Interviewer: How does a binder grip a site crowded with acids and bases, with little greasy surface between them?

Designer: It has to place charges and hydrogen bonds well enough to repay the loss of water. Here the binder is a nanobody, and the target is a small-conductance mechanosensitive channel from Gammaproteobacteria. All structures and binding outcomes are computed, not measured.

Interviewer: The target sequence is: MEQIQFVPLLMGEVEGLVELITVRDSHIRRTDGQRIVVPNALLFENPVIVRTDRDVRRTSIIVGIAYDEDVDTAREVIGDAVRHVDSVCDDVRDIQVFAKAFGESSVDFEVTWWTGSRPVDIRSSRDQVVAAIKRALDEHGIEIPFPYRTLVFKSGSPLPLASAQPEEGE

The starting nanobody is: QVQLVESGGGLVRTGGSLRLSCAASGSISSINSMKWYRQAPGLQREWIATIKSNGEVFYASSVEGRFTGSRENEETVYLYLNNLEPEDTAVYYCEVYDQDKVKSYWGQGTQVTVSS

Modelled complex:
């Protein structure tokens, strides 16, 4: 059975298991149990992502760390955590942890790994990887940032009234 | 503390077999997976096999069909090396990862030498 996904021009995303292919149409079973009958012309005319239950498939997430953290240390901590998640494949390719960009409050890493090819395998592995990364960053004291804001307080008062410079946010 | 001791290495002829073992010690109730690696002189460490927490064993393609991993119990795993070739000459290491402490533990390694 083939798990497919495609986005036809005049419809929302279609995703499910191909249960039957006739001359004119294909019958797709969605995860909610509904059956969608799609004209084969739509499948032919649109890009189709074939999601099989074969061996492995690549996936990725973005992880942000505070600007004042050491990028090289964080890369190593994240990589070690991901490498030891049970659903992460060892053989196909090394995992990849690359500093990708400066975000609004964070240095962002793209974290890439391989896992089982079914959609549930990918979702389950992502859950495991996110949890492992969170734990690793916490244990090593690496901050996942909140929005940055500077407050300035003027001394000499029981309640500080700061001569604040508003954070410009951008 | 977790301590790992590999053993079972040695000198064998091409086509021979060895059984490597890795024994973990200390209070190790949370070891659910262990990995085998090897490193030949002048080369990078190579992953060989993973014994997953659910009992599954995965192998590098270079050794699949020749090497077999198994778990004796929570603290001891084996790696059976069959049909050995000179290319298999390396120091073999086991690794365990403590998920609670987010820390890897490595053994000292055991030397495997395959003569032609």
């Amino acid at each position: 059975m083939e798990q497919i996904q495609f986005v036809p021009l005049l419809m929302g995303e279609v995703e499910g298991l191909v249960e039957l292919i006739t001359v004119r149409d294909s019958h797709i079973r969605r995860t909610d149990g509904q059956r969608i009958v799609v004209p084969n012309a739509l499948l032919f005319e649109n890009p189709v992502i074939v999601r099989t239950d074969r061996d492995v498939r690549r996936t990725s997430i973005i992880v942000g760390i505070a600007y004042d953290e050491d990028v090289d240390t964080a890369r190593e901590v994240i990589g070690d955590a991901v490498r030891h998640v049970d659903s992460v494949c060892d053989d196909v390719r090394d995992i990849q942890v690359f500093a990708k960009a400066f975000g609004e409050s964070s240095v962002d890493f793209e974290v890439t790994w391989w896992t089982g090819s079914r959609p549930v395998d990918i979702r389950s592995s992502r859950d495991q990887v996110v949890a492992a990364i969170k734990r690793a960053l916490d244990e090593h004291g690496i901050e996942i940032p909140f929005p940055y804001r500077t407050l300035v307080f003027k001394s000499g008062s029981p309640l500080p009234l700061a001569s604040a410079q508003p954070e410009e946010g951008e | 503390q977790v301590q790992l001791v590999e053993s079972g290495g040695g000198l064998v002829r091409t086509g021979g077999s060895l059984r490597l073992s890795c024994a973990a010690s200390g209070s190790i109730s949370s070891i659910n997976s262990m990995k085998w690696y090897r490193q030949a002189p002048g080369l990078q460490r190579e992953w060989i096999a993973t014994i997953k927490s659910n009992g599954e064993v995965f192998y590098a393609s270079s050794v699949e069909g020749r090497f077999t991993g198994s778990r004796e119990n929570e603290e001891t795993v084996y790696l059976y090396l069959n049909n050995l070739e000179p290319e298999d000459t390396a120091v073999y290491y086991c690794e365990v990862y403590d998920q609670d402490k987010v820390k890897s533990y490595w053994g000292q390694g055991t030397q495997v030498t395959v003569s032609s």

With residues numbered sequentially along each chain, not by an antibody scheme, what touches what?

Designer: Binder K35 and E95 form salt bridges with target D90 and R83, respectively. Framework Y37 hydrogen-bonds to target R83, and W47 rests on target D90 and D91. CDR2 meets the target's D86 loop, while CDR3 lies against its helices.

Interviewer: What does the substitution Y97K do, in CDR3?

Designer: It is predicted to bind worse. Tyrosine packs against target H84, whereas the lysine variant has no reliable pose. A flexible, charged chain probably replaces a flat ring poorly.

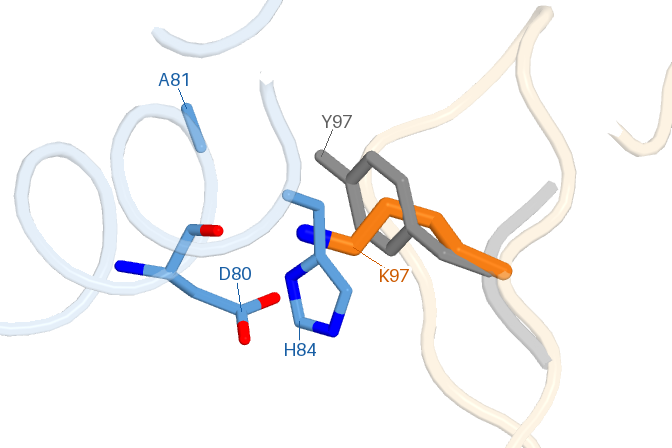
Y97K (old side chain gray, new orange), overlaid on the earlier pose near target D80, A81 and H84 (blue). The close-ups each come from a single predicted structure, whose polar contacts are dashed; the text counts only contacts that most of the models share.

Interviewer: And S53T+D100L, in CDR2 and CDR3?

Designer: Predicted affinity is essentially unchanged. The original residues only graze target D86 and E139, respectively, and neither replacement makes lasting contact. The starting design remains the running best.

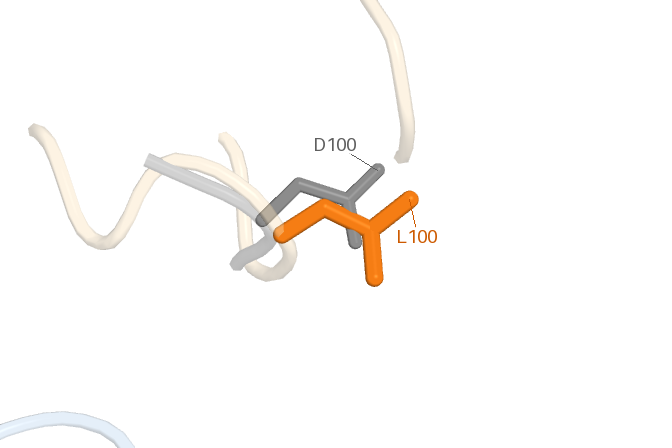
D100L, with no target residue close enough to draw.

Interviewer: What about S53Y+Y97Q?

Designer: Predicted affinity falls sharply, and the pose becomes uncertain. Glutamine removes the ring against target H84, while tyrosine adds bulk near target D86. Either could be responsible.

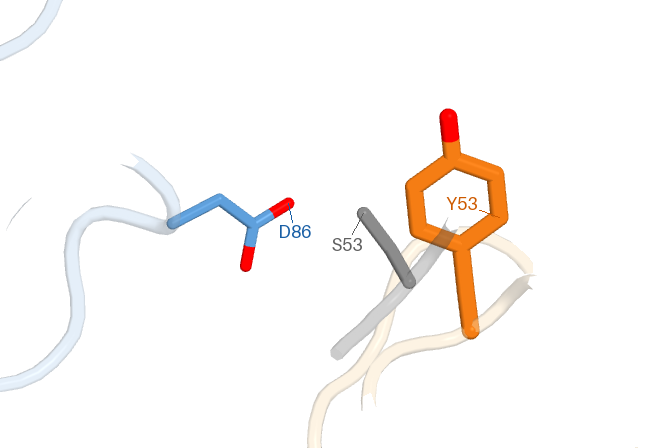
S53Y, overlaid on the earlier pose near target D86.

Interviewer: K52S+V102I?

Designer: This pair is expected to reduce affinity. Binder K52 hydrogen-bonds to the backbone of target D86 and V88, which serine is probably too short to reach. Isoleucine enlarges a valine already touching target R135, A136 and E139. No dependable pose separates these effects.

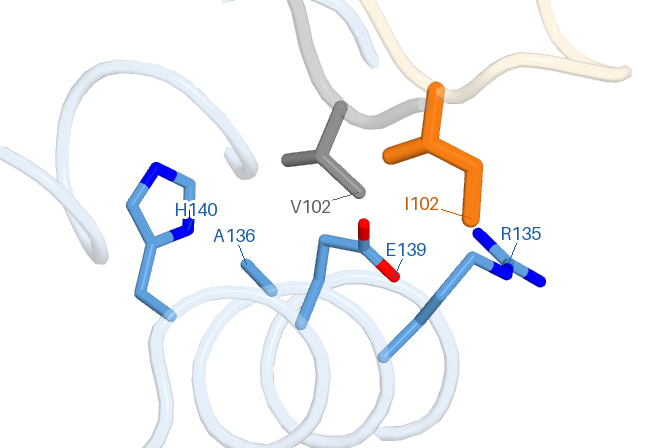
V102I, overlaid on the earlier pose near target R135, A136, E139 and H140.

Interviewer: How does V102A+S104Y fare?

Designer: It is predicted to bind much worse, with no settled placement. Alanine trims the valine's packing surface, and tyrosine may crowd target D80, R83 and H84, which serine only brushes.

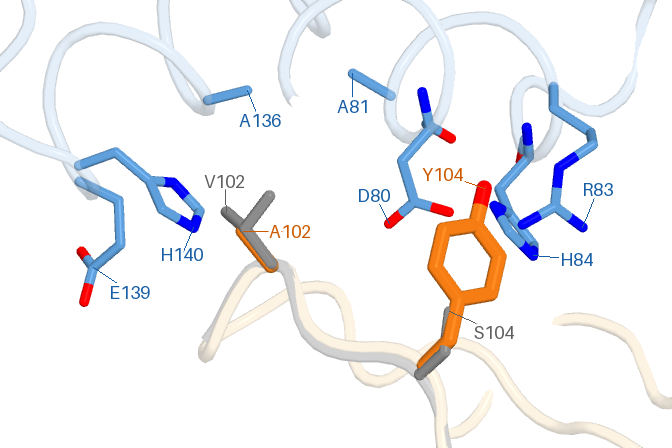
V102A+S104Y, overlaid on the earlier pose near target D80, R83, H84 and E139.

Interviewer: Y97R+D100Y?

Designer: Predicted affinity decreases steeply, leaving the pose unresolved. Position 100 hardly meets target E139, so I suspect the lost ring against target H84, though the pair cannot prove it.

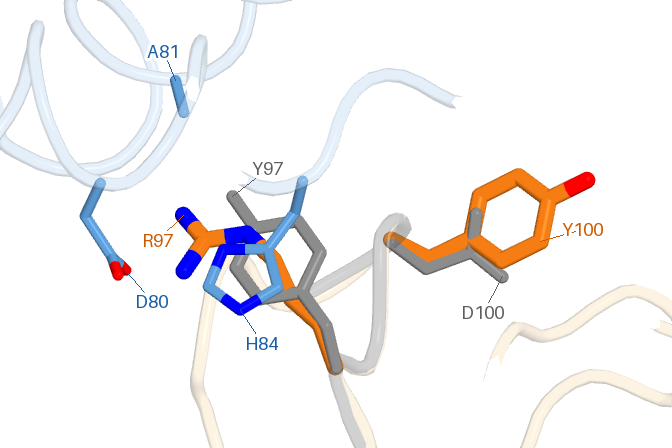
Y97R+D100Y, overlaid on the earlier pose near target D80, A81 and H84.

Interviewer: What happens with Y97H+K101R?

Designer: Predicted affinity falls, and no trustworthy pose emerges. Histidine offers target H84 a smaller, more polar ring, which may pack less well. Arginine keeps the charge of a lysine that only skims target E139.

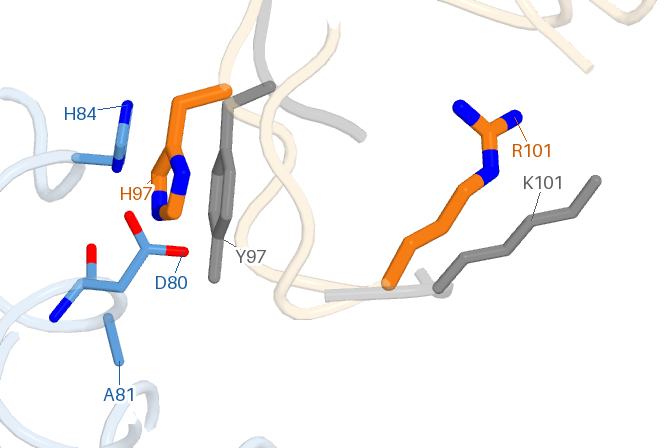
Y97H+K101R, overlaid on the earlier pose near target D80, A81 and H84.

Interviewer: T50S+S104K?

Designer: The variant is predicted to bind worse, and its placement is unclear. Serine keeps the hydroxyl that binder T50 offers target D90, but loses a methyl that may orient it. Lysine brings length and positive charge near target R83.

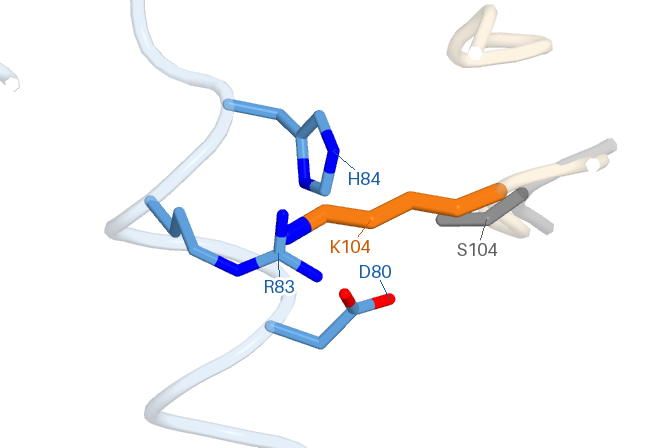
S104K, overlaid on the earlier pose near target D80, R83 and H84.

Interviewer: And S33Y alone, in CDR1?

Designer: It is expected to reduce affinity. Serine scarcely reaches target D86, and the tyrosine variant has no convincing pose. The ring may be too large here.

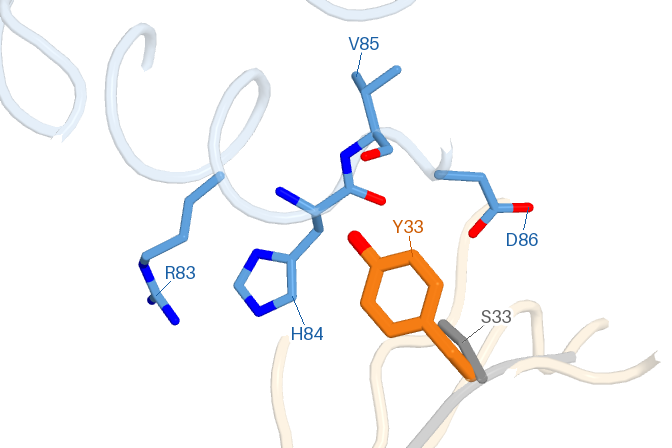
S33Y, overlaid on the earlier pose near target R83, H84, V85 and D86.

Interviewer: What does S53T+V102S give?

Designer: Predicted affinity rises greatly, making this the running best. Binder S102 keeps the packing on target A136 and E139 but leaves R135, and T53 has no stable contact. Binder N32 gains a hydrogen bond to the backbone of target H84, and Y97 spreads onto target D80 and A81. A small polar residue may let CDR3 settle closer, though V102S is not tested alone.

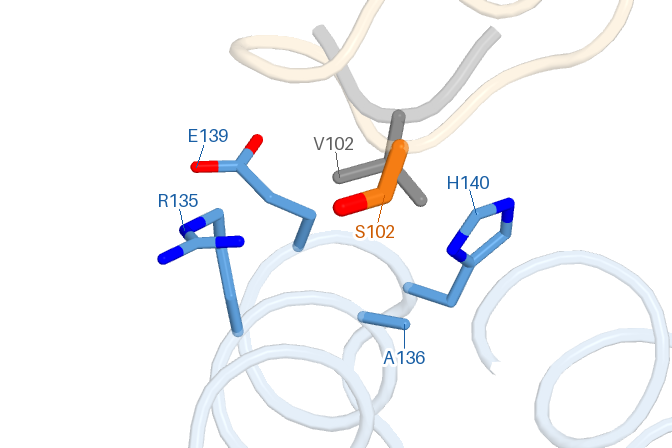
V102S beside target R135, A136, E139 and H140.

Interviewer: From there, T50Y+S102H?

Designer: It is predicted to bind far worse, without a reliable pose. Rings replace both the threonine bonded to target D90 and the serine against target A136 and E139. Crowding at either is plausible.

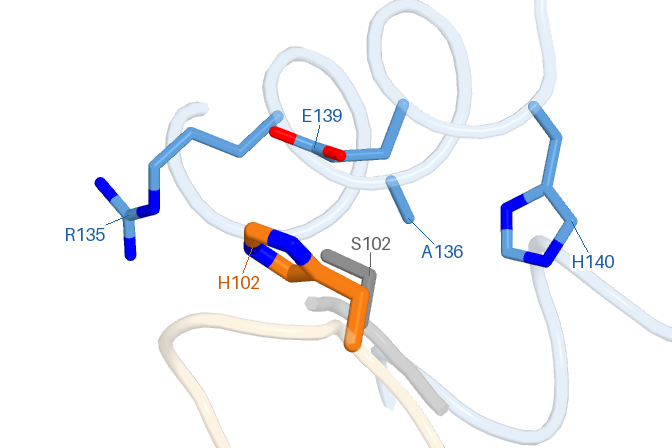
S102H beside target R135, A136, E139 and H140.

Interviewer: N32L+T50R?

Designer: Predicted affinity decreases. Arginine trades threonine's hydrogen bond to target D90 for a salt bridge and bonds to the backbone of target D86, while binder Q99 gains packing on target R135. Leucine, however, loses asparagine's bond to the backbone of target H84. That loss, or the cost of confining arginine, may outweigh the gains.

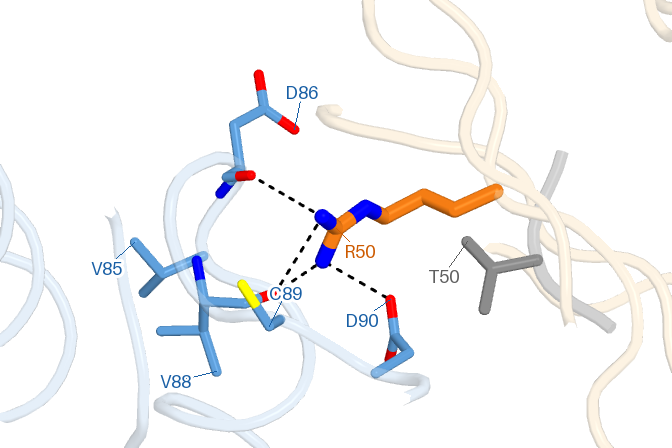
T50R beside target D86, V88 and D90.

Interviewer: What about S104A?

Designer: This substitution is expected to enhance affinity, and it joins the running best. Alanine packs against target D80, which serine barely reaches. Binder E95 gains packing on target H84, and the backbone of binder S102 hydrogen-bonds to target H140. Shedding a hydroxyl with no partner probably allows a snugger fit.

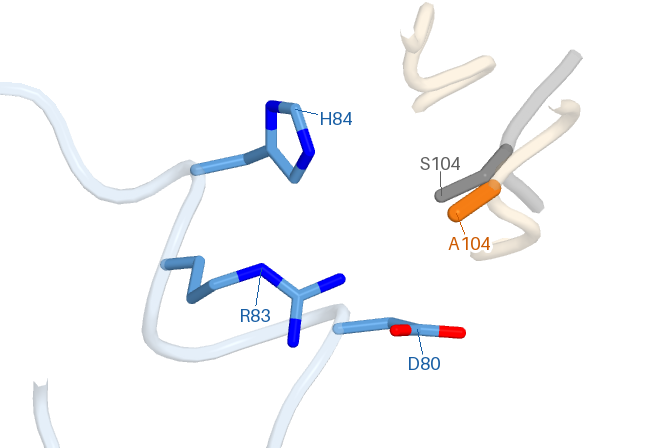
S104A beside target D80, R83 and H84.

Interviewer: S33T+D100L?

Designer: Predicted affinity increases, so both are carried forward. Binder S33 by now hydrogen-bonds to target H84; threonine packs against it instead, and binder Q99 bonds to its backbone. Leucine only brushes target R135 and E139, but removes a negative charge near the latter. Against that, binder E95 and A104 lose their new packing, and K35 sits near the like-charged target R83. Neither substitution can take sole credit.

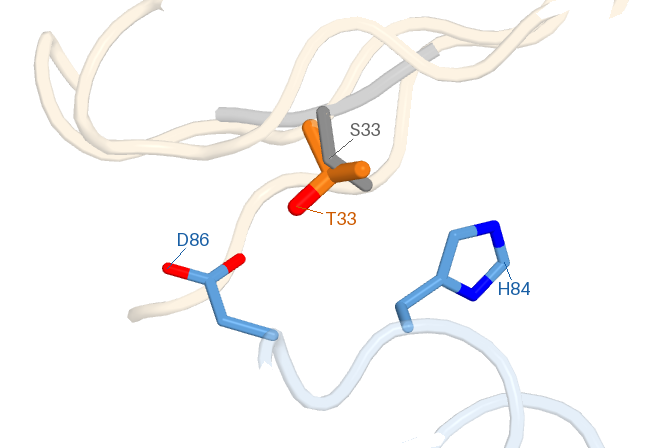
S33T beside target H84 and D86.

Interviewer: How about T53A+Y97D?

Designer: Predicted affinity falls a long way, and the pose is uncertain. In the running best, binder T53 packs on target D86 and hydrogen-bonds to it through both backbone and side chain. Alanine lacks that hydroxyl, while aspartate replaces the ring with an acid near target D80, probably inviting repulsion.

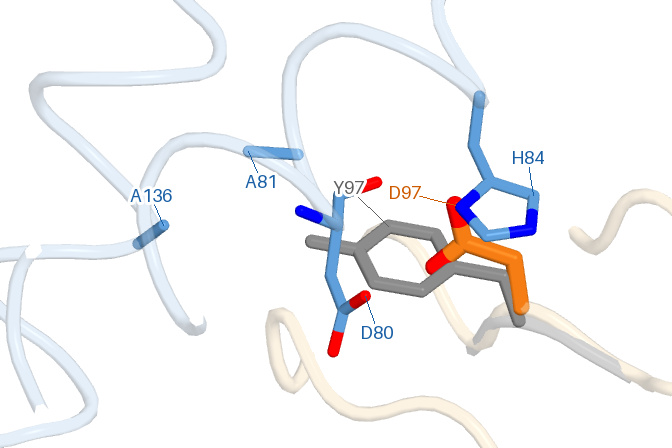
Y97D, overlaid on the earlier pose near target D80, A81 and H84.

Interviewer: T53R+Y97W?

Designer: The pair is predicted to bind much worse, with no dependable placement. Arginine could complement target D86 in charge, yet may not fit where threonine does. Tryptophan may overfill tyrosine's place against target D80, A81 and H84.

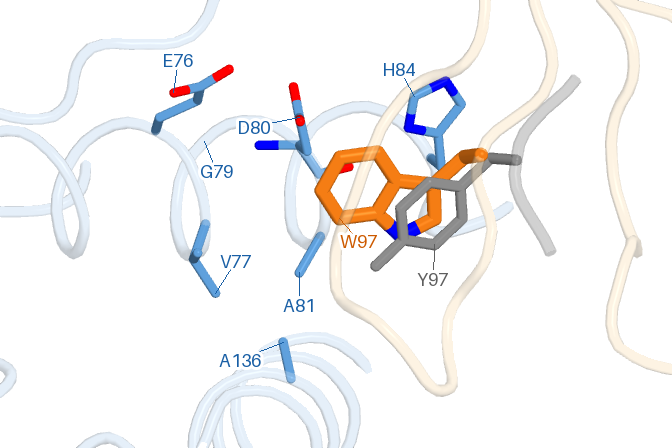
Y97W, overlaid on the earlier pose near target D80, A81 and H84.

Interviewer: N54T+Y97Q?

Designer: These are expected to reduce affinity severely, and the pose is unresolved. Binder N54 hardly touches target D86, so losing tyrosine's broad packing is the likelier cause.

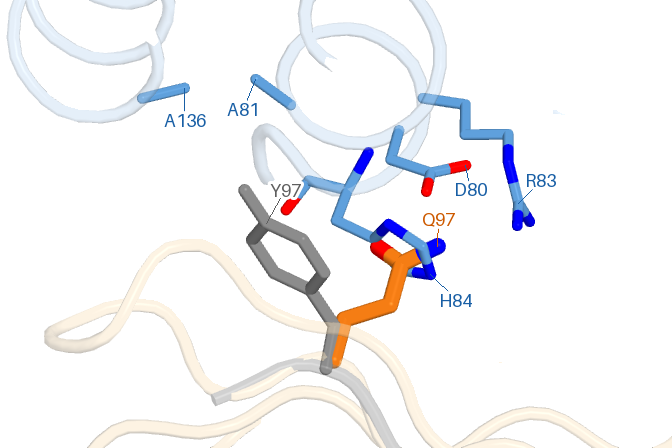
Y97Q, overlaid on the earlier pose near target D80, A81 and H84.

Interviewer: And Y97I+S102G?

Designer: Predicted affinity decreases markedly, again without a settled pose. Isoleucine is hydrophobic but lacks a flat face for target H84. Glycine removes the side chain against target A136 and E139 and may loosen the backbone that bonds to target H140.

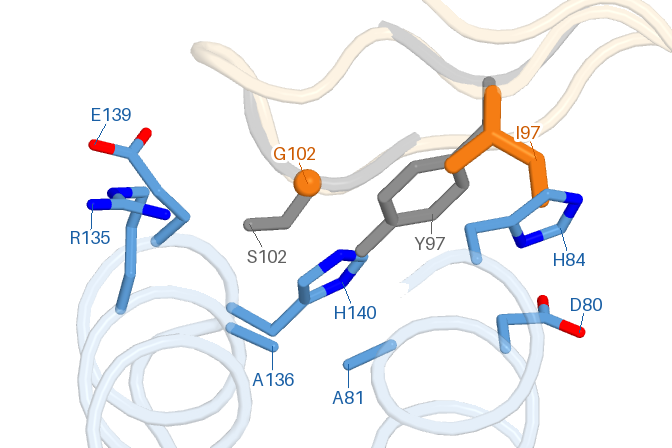
Y97I+S102G, overlaid on the earlier pose near target H84, A136, E139 and H140.

Interviewer: Which design comes out best overall?

Designer: The one carrying S33T+S53T+D100L+V102S+S104A. It has a confidently modelled interface and is predicted to bind far better than the start.

Its sequence is: QVQLVESGGGLVRTGGSLRLSCAASGSISSINTMKWYRQAPGLQREWIATIKTNGEVFYASSVEGRFTGSRENEETVYLYLNNLEPEDTAVYYCEVYDQLKSKAYWGQGTQVTVSS

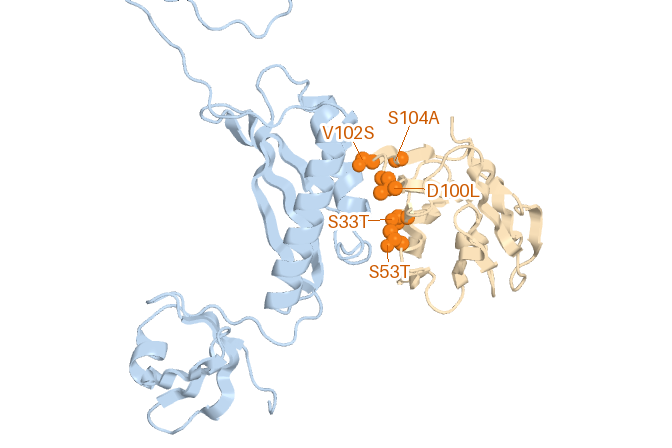
The final complex, with the target pale blue, the binder pale orange and the changed side chains as orange spheres.

Interviewer: So what does this target want from a binder?

Designer: The predictions favor tyrosine at binder position 97, lying across target D80, A81 and H84. Every variant replacing it loses predicted affinity, although only lysine is tried alone. Around it they favor small side chains: threonine at 33 against target H84, serine at 102 against target A136 and E139, and alanine at 104 near target D80.

The target's acidic loop is held by binder K52 and T53 at D86, and by binder K35 and T50 at D90. Binder E95 and Y37 hold target R83, and W47 supplies packing, though K35, Y37, W47 and E95 are never varied. The predictions discourage bulky residues at 33, 50, 53, 102 and 104, and shrinking 102 to alanine or glycine, mostly on the evidence of paired substitutions. Close fit appears to matter more here than adding size or charge.